Side-chain requirements of a minibinder for a DinB-like protein

The site on this DinB-like domain-containing protein posed a problem of mixed chemistry. Its helices placed small apolar residues among histidines and charged side chains, flanked by hydrophobic strand residues and proline-rich loops. A binder had to cover the apolar surface without burying polar groups that lacked a partner.

The target sequence was: MALPPAVQALWDDLQAARAEVLKELEGLTQAQADWRPGDKDWCIGEVIHHVTLAEVASGKLTTKLLREAEAQGKLQPFPPALTELTPLPPAPSGGPPEAPPHIWPEKSGPIGELLAEMRSVRERTRQNIGRLATVDPRPLKWIHVPLGELNLAQAWTIILNHDRMHLQHIRKIKASPGFPER

The starting design, a helical minibinder of 72 residues, was: MLEEVESMSDEELEELLEEYEEEFEEVWEEIKEKGLDPMDADDPSSDDVILFIIYFSLYFVYDLLKQRKRNR

Co-folded model of the target and the binder:
Amino acid sequence: MALPPAVQALWDDLQAARAEVLKELEGLTQAQADWRPGDKDWCIGEVIHHVTLAEVASGKLTTKLLREAEAQGKLQPFPPALTELTPLPPAPSGGPPEAPPHIWPEKSGPIGELLAEMRSVRERTRQNIGRLATVDPRPLKWIHVPLGELNLAQAWTIILNHDRMHLQHIRKIKASPGFPER
Amino acid sequence: MLEEVESMSDEELEELLEEYEEEFEEVWEEIKEKGLDPMDADDPSSDDVILFIIYFSLYFVYDLLKQRKRNR
């Protein structure tokens, strides 16, 4: 099924960003995945888990908003004239964001399991992008506290930017002094 | 809101960060107590969606505070 051009562009960007993340993870050993630059810094395993959880949550948001709109009879087809999705509001800082400190209550785990879940979730994302392509996303609203009221397509643009930011996070960990060669 | 957060002092941001961290941990613990699986894409539980929103708010506040400390 051909996606609307605006949705196809988002999907292509999502896949390109994820491909770069996965390339950085190729051949990663468990010791490398568990290594931290400092006591309060993330290891790569935690980054993988975090990226995966955010993507799952965006999918849950998609299902929730579609289900609510359908129950109210408010779904509208994706508008054929819509050539661009609504951009995110400008970032609040002027420079590249820094990742938060290690605050997840759950640690990383076996790297093979983390990667398998990340791939599985991206397969579900393909289905969610397909759903997005069938409806007008602009009336489907949710509140993002820092950025304000956003529509459903913007949730997936957040995931795209999130992958790109954590790509840089992974690169920084790998470039840190003491990062194990094996 | 974005404009409100950008006007906060560093001390106010640190308090907000602590509040978001506490809320995150409380929601996470409640998810575990209910036996919910945050990785289950078929359940659009409001607790799972709230966790997502808290986490991105926490991330935003943390990034803003770090950027301010560098630019001083």

All structures and effects on binding described here came from computational prediction, not measurement. Each variant was compared with its parent, the best design up to that point.

Isoleucine in place of the binder's Phe52 was predicted to impair binding. In the parent, this ring projected from helix 3 onto the target's Ala57, Ser58 and Trp142. The variant could not be placed reliably on the target, but a shorter, branched side chain plausibly covered that surface less well.

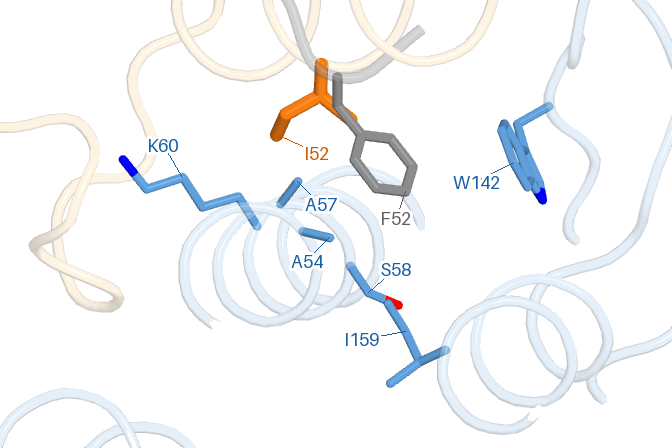
Isoleucine (orange) in place of binder Phe52 (gray), with target residues in blue, including Ala57, Ser58 and Trp142. Dashes in these pictures mark polar contacts in a single prediction; only those that persist from model to model count as bonds in the text.

Glutamate in place of Met39, in the binder loop before helix 3, was predicted to destabilize the complex. Methionine had rested against Thr52, Leu53, Val56 and Glu117 of the target. No trustworthy model of the new contacts emerged, although a carboxylate would be expected to sit poorly between apolar residues and another acid.

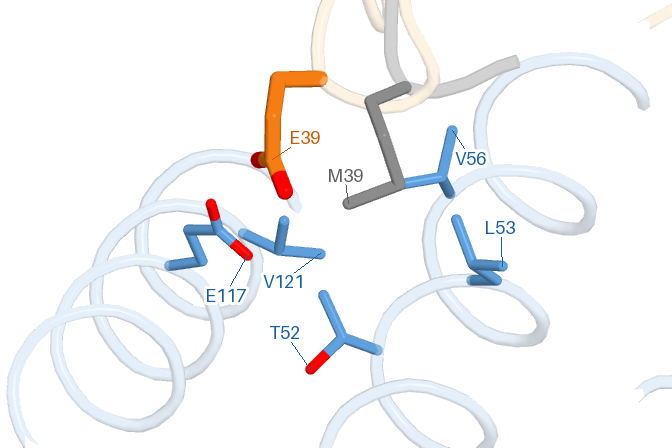
Glutamate in place of binder Met39, with target Thr52, Leu53, Val56 and Glu117.

With tyrosine in place of Trp28, on the binder's helix 2, binding was predicted to be impaired. The indole had lain against target Leu53 and Pro105. The smaller ring may have spanned them less effectively, but the variant's position was too uncertain to tell.

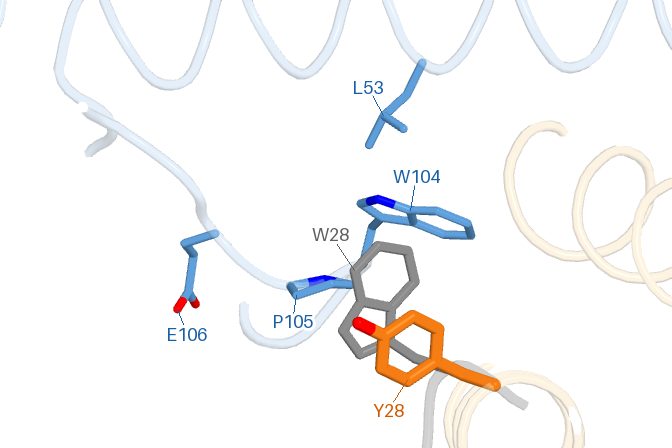
Tyrosine in place of binder Trp28, near target Leu53, Trp104, Pro105 and Glu106.

A binder carrying asparagine in place of Phe52 and phenylalanine in place of Ser57 was predicted to form a less stable complex. The first mutation removed the ring beside target Trp142, while the second added bulk where serine had touched target Val145. Without a dependable model of the complex, their contributions could not be separated.

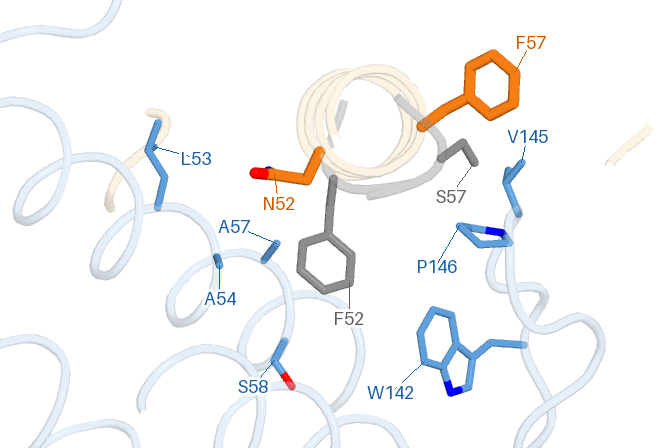
Asparagine in place of binder Phe52 and phenylalanine in place of Ser57, with target Ala57, Trp142, Val145 and Pro146.

Tryptophan in place of Pro38, together with glutamate in place of Tyr62, was predicted to impair binding. The binder's loop proline had made a backbone hydrogen bond to target Lys60, and its helix 3 tyrosine had covered target Ala99, Pro100 and Pro101. An altered loop shape or lost aromatic packing could have been responsible; the prediction settled on no clear arrangement.

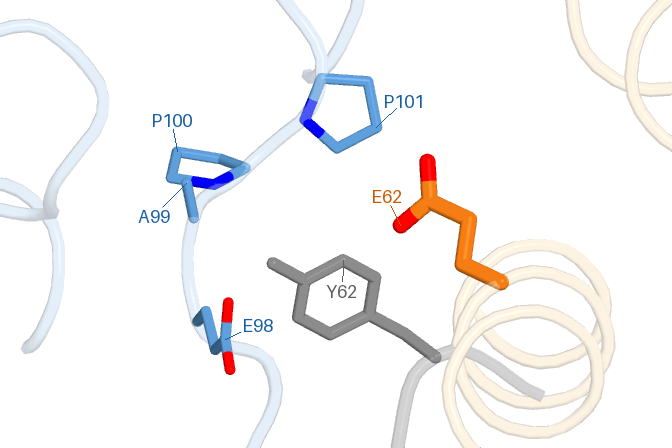
Glutamate in place of binder Tyr62, beside target Glu98, Ala99, Pro100 and Pro101.

Glutamate in place of Tyr59, on the binder's helix 3, was predicted to improve binding. Tyrosine had lain along target Pro97 through Pro100 and against Met165. Glutamate kept the Pro100 contact and formed hydrogen bonds to target His50, His162 and His166, suggesting that a carboxylate suited this polar cluster. Elsewhere, binder Leu58 gained contact with target Trp104, while some packing on the target's strand residues was lost. This variant replaced the starting design as the parent.

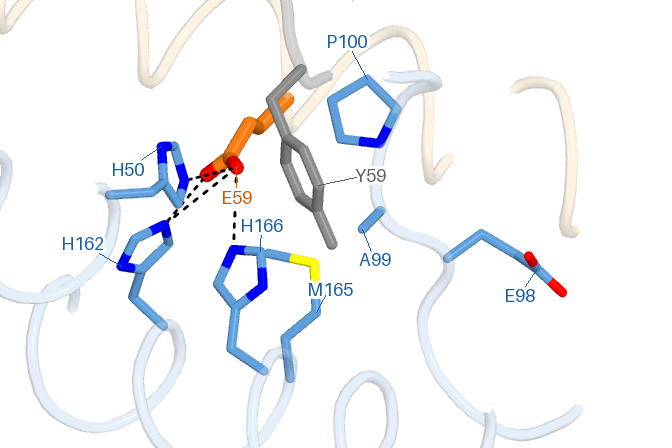
Glutamate in place of binder Tyr59, with target His50, Pro100, His162, Met165 and His166.

Combining glutamate in place of Ala41 with alanine in place of Gln67 was predicted to stabilize the complex greatly. In the binder's loop, Ala41 had touched only target Arg124. Glutamate formed a salt bridge with that arginine, hydrogen bonded to target Asn128, lay against Val56 and Gly59, and made a backbone hydrogen bond to Thr63. Near the end of helix 3, Gln67 had contacted target Pro92 and bonded to the backbone of Gly95 and Pro96, whereas alanine simply rested on Ser93. The glutamate's network offered the likelier explanation, but neither mutation was tested alone. Both were carried forward.

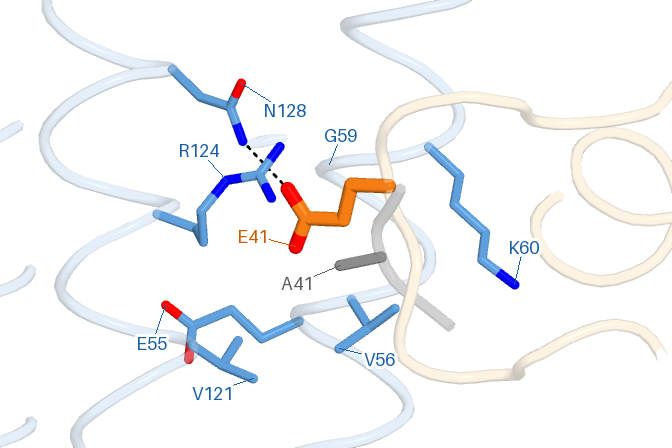
Glutamate in place of binder Ala41, with target Val56, Gly59, Arg124 and Asn128.

On that parent, isoleucine in place of Phe52 with arginine in place of Tyr62 was predicted to impair binding severely. Binder Phe52 had by now extended its contacts to target Leu61 and Ala155, and Tyr62 still covered target Ala99 through Pro101. The variant had no reliable docked position, perhaps because aromatic packing was removed at separate points along helix 3.

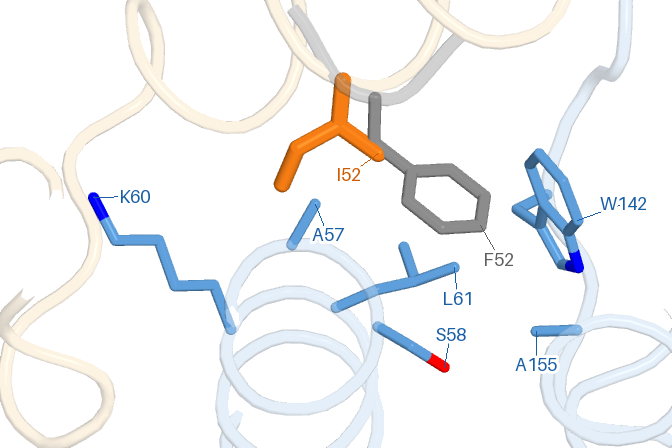
Isoleucine in place of binder Phe52, among target Ala57, Ser58, Leu61, Trp142 and Ala155.

Phenylalanine in place of Tyr20, on the binder's helix 2, was predicted to stabilize the complex. Tyrosine had only grazed target Val145 and Pro146, whereas phenylalanine settled against Val145; binder Leu58 also gained contact with target Pro100. Removing the hydroxyl probably let the ring approach an apolar surface without the cost of burying a polar group. The mutation was kept in the new parent.

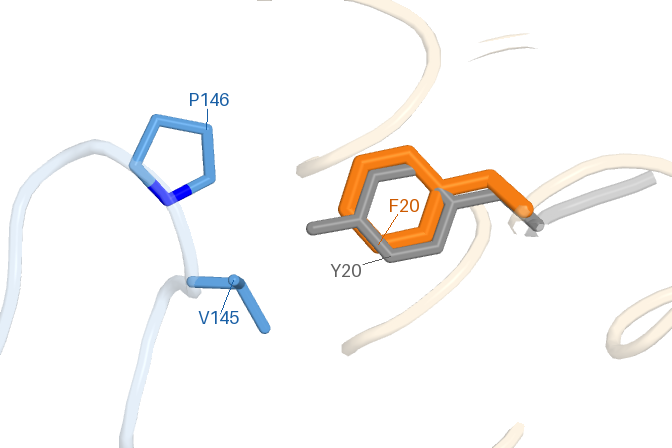
Phenylalanine in place of binder Tyr20, next to target Val145 and Pro146.

For serine in place of Phe52 plus methionine in place of Asp63, the prediction was a strongly destabilized complex. Of the target residues that the ring had covered, serine reached only Ala57. Farther along the binder's helix 3, aspartate had hydrogen bonded to target Ser93 and contacted Pro92 and Pro97; methionine exchanged these for target Met165. Either loss could have mattered, although the first fitted the other results at position 52.

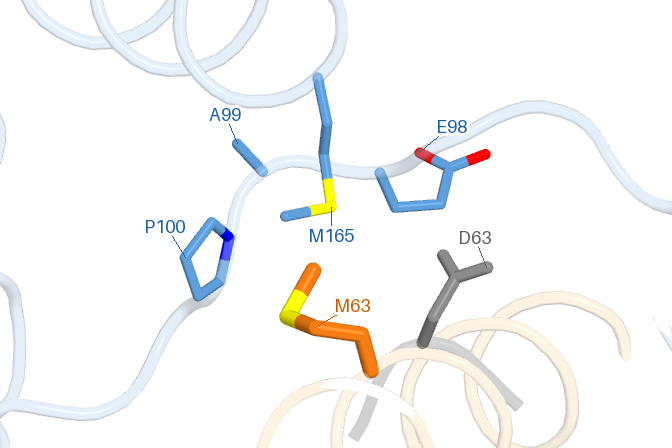
Methionine in place of binder Asp63, with the parent overlaid on the new pose and target Glu98, Ala99, Pro100 and Met165 shown.

Serine in place of the binder's Tyr55 was predicted to impair binding greatly. From helix 3, tyrosine had hydrogen bonded to target His50 while pressing against His50, Ile103 and Trp104. Serine scarcely reached His50 and Trp104, and binder Trp28 also lost contact with Trp104. A hydroxyl apparently offered little without the ring that positioned it and filled the surrounding space.

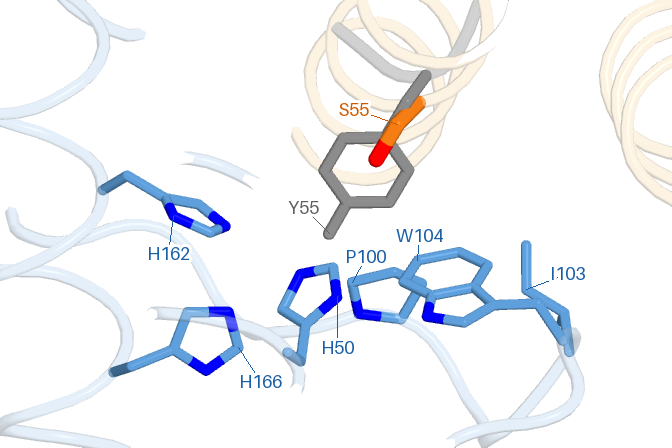
Serine in place of binder Tyr55, with target His50, Ile103 and Trp104.

Aspartate in place of the binder's Ser57 was predicted to destabilize the complex severely. Both residues hydrogen bonded to the backbone of target Val145 and touched Val145 and Pro146, so the local contacts did not explain the result. Burying a charge against this apolar patch may have been costly. More distant contacts also changed, including the loss of that between binder Phe52 and target Leu61.

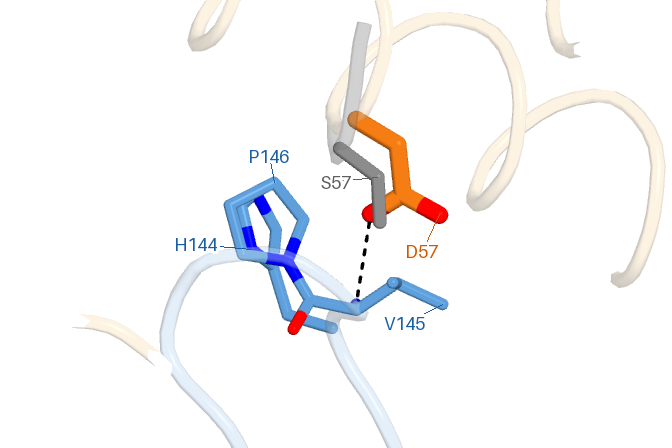
Aspartate in place of binder Ser57, beside target His144, Val145 and Pro146.

Aspartate in place of Ser46, early in the binder's helix 3, left predicted binding essentially unchanged. Serine had only brushed target Lys64. Aspartate formed a salt bridge with it but also approached target Glu68, so attraction and repulsion may have cancelled. The parent was retained.

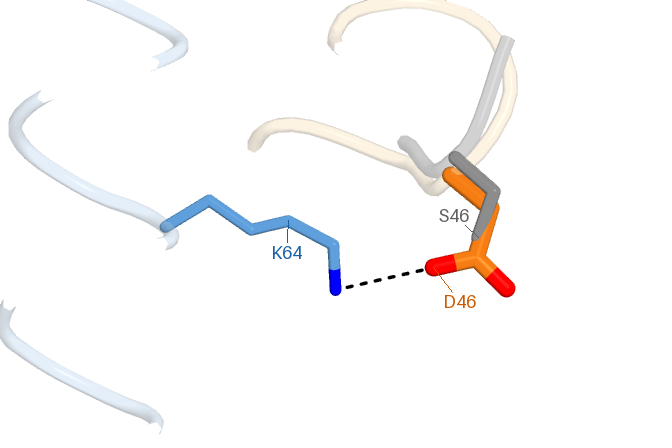
Aspartate in place of binder Ser46, with target Lys64.

With leucine in place of Phe24, on the binder's helix 2, binding was predicted to be greatly impaired. Phenylalanine had leaned on target Ile103 and Trp104, but leucine held no consistent contact. The binder shifted, losing the backbone hydrogen bond between its Leu2 and target Pro146, along with the packing of its Val5 and Phe20. The ring therefore seemed to help seat the first two helices.

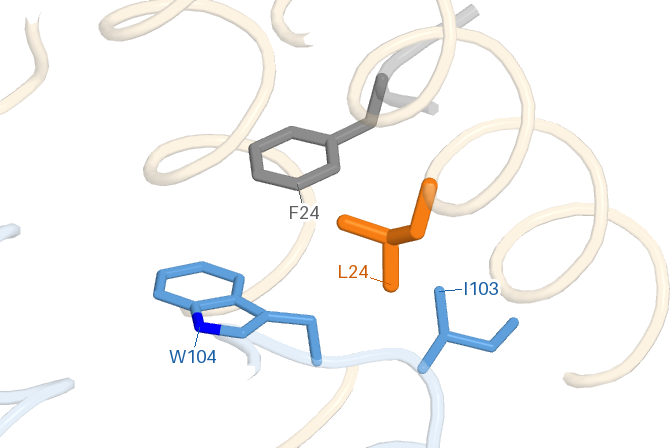
Leucine in place of binder Phe24, near target Ile103 and Trp104.

Tyrosine in place of Phe56 and tryptophan in place of Tyr62 were together predicted to destabilize the complex strongly. Binder Phe56 had nestled against target Ile158, Ile159 and His162, with a backbone hydrogen bond to His144. Tyrosine kept only Ile158 of these, and touched and bonded to the backbone of target Ala54. Tryptophan preserved most of the packing at position 62 and added hydrogen bonds to the backbone of target Glu98 and Ala99. This pointed toward position 56 as the cause, without isolating it.

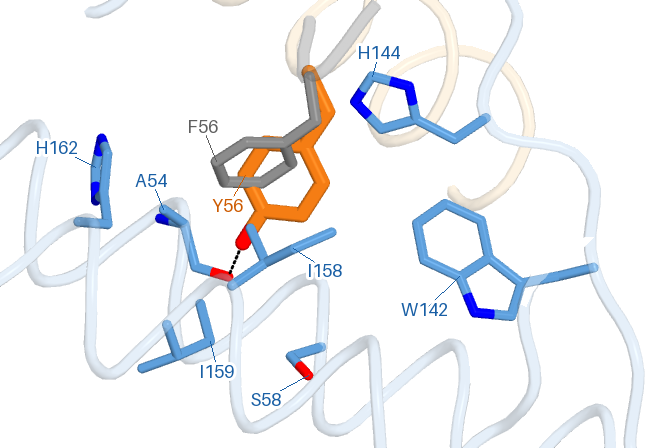
Tyrosine in place of binder Phe56, with target Ala54, His144, Ile158, Ile159 and His162.

Isoleucine in place of the binder's Phe56, on its own, was predicted to impair binding severely. It contacted target Trp142, His144 and Ile158 but lost Ile159, His162 and the backbone hydrogen bond. Since tyrosine had given up the same interactions, the pocket appeared to suit the length and shape of an unsubstituted ring.

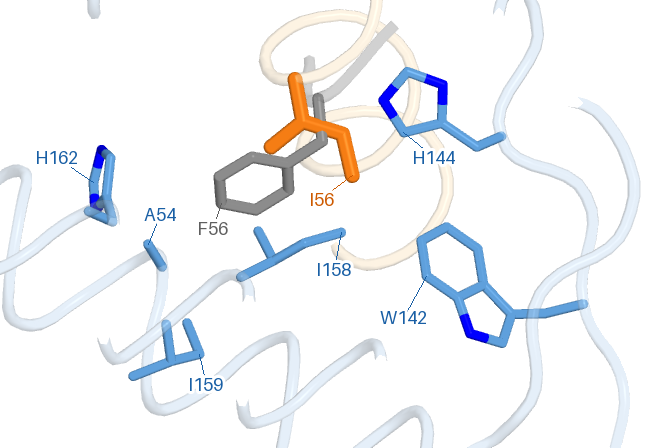
Isoleucine in place of binder Phe56, among target Trp142, His144, Ile158, Ile159 and His162.

The best design overall carried phenylalanine in place of Tyr20, glutamate in place of both Ala41 and Tyr59, and alanine in place of Gln67. Its interface was modelled with confidence, and it was predicted to bind far better than the starting design.

Its sequence was: MLEEVESMSDEELEELLEEFEEEFEEVWEEIKEKGLDPMDEDDPSSDDVILFIIYFSLEFVYDLLKARKRNR

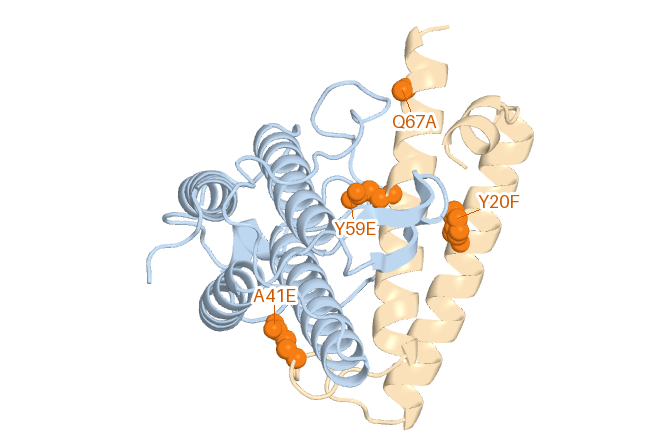
The final complex, with the target pale blue, the binder pale orange and the side chains that differ from the start as orange spheres.

Taken together, the predictions favored an aromatic core on the binder's helix 3: Phe52 against target Ala57 and Trp142, Tyr55 against target His50 and Trp104, and Phe56 against target Ile158, Ile159 and His162. On helix 2, they favored Phe24 and Trp28 beside the target loop bearing Trp104, and Phe20 on target Val145. Binder Tyr62 and Asp63 contacted the proline-rich loop, but were only ever changed alongside other residues, so their individual importance remained uncertain.

Acidic side chains were favored where the target offered polar partners. Binder Glu41, introduced together with Ala67, met target Arg124 and Asn128. Binder Glu59 initially engaged the target's histidines, although in the final model it only contacted target Met165, leaving the reason for its advantage open. The predictions argued against shrinking the core rings, and against charge at binder positions 39 and 57, where methionine and a small neutral serine fared better. A salt bridge added beside a like charge brought no predicted gain in binding.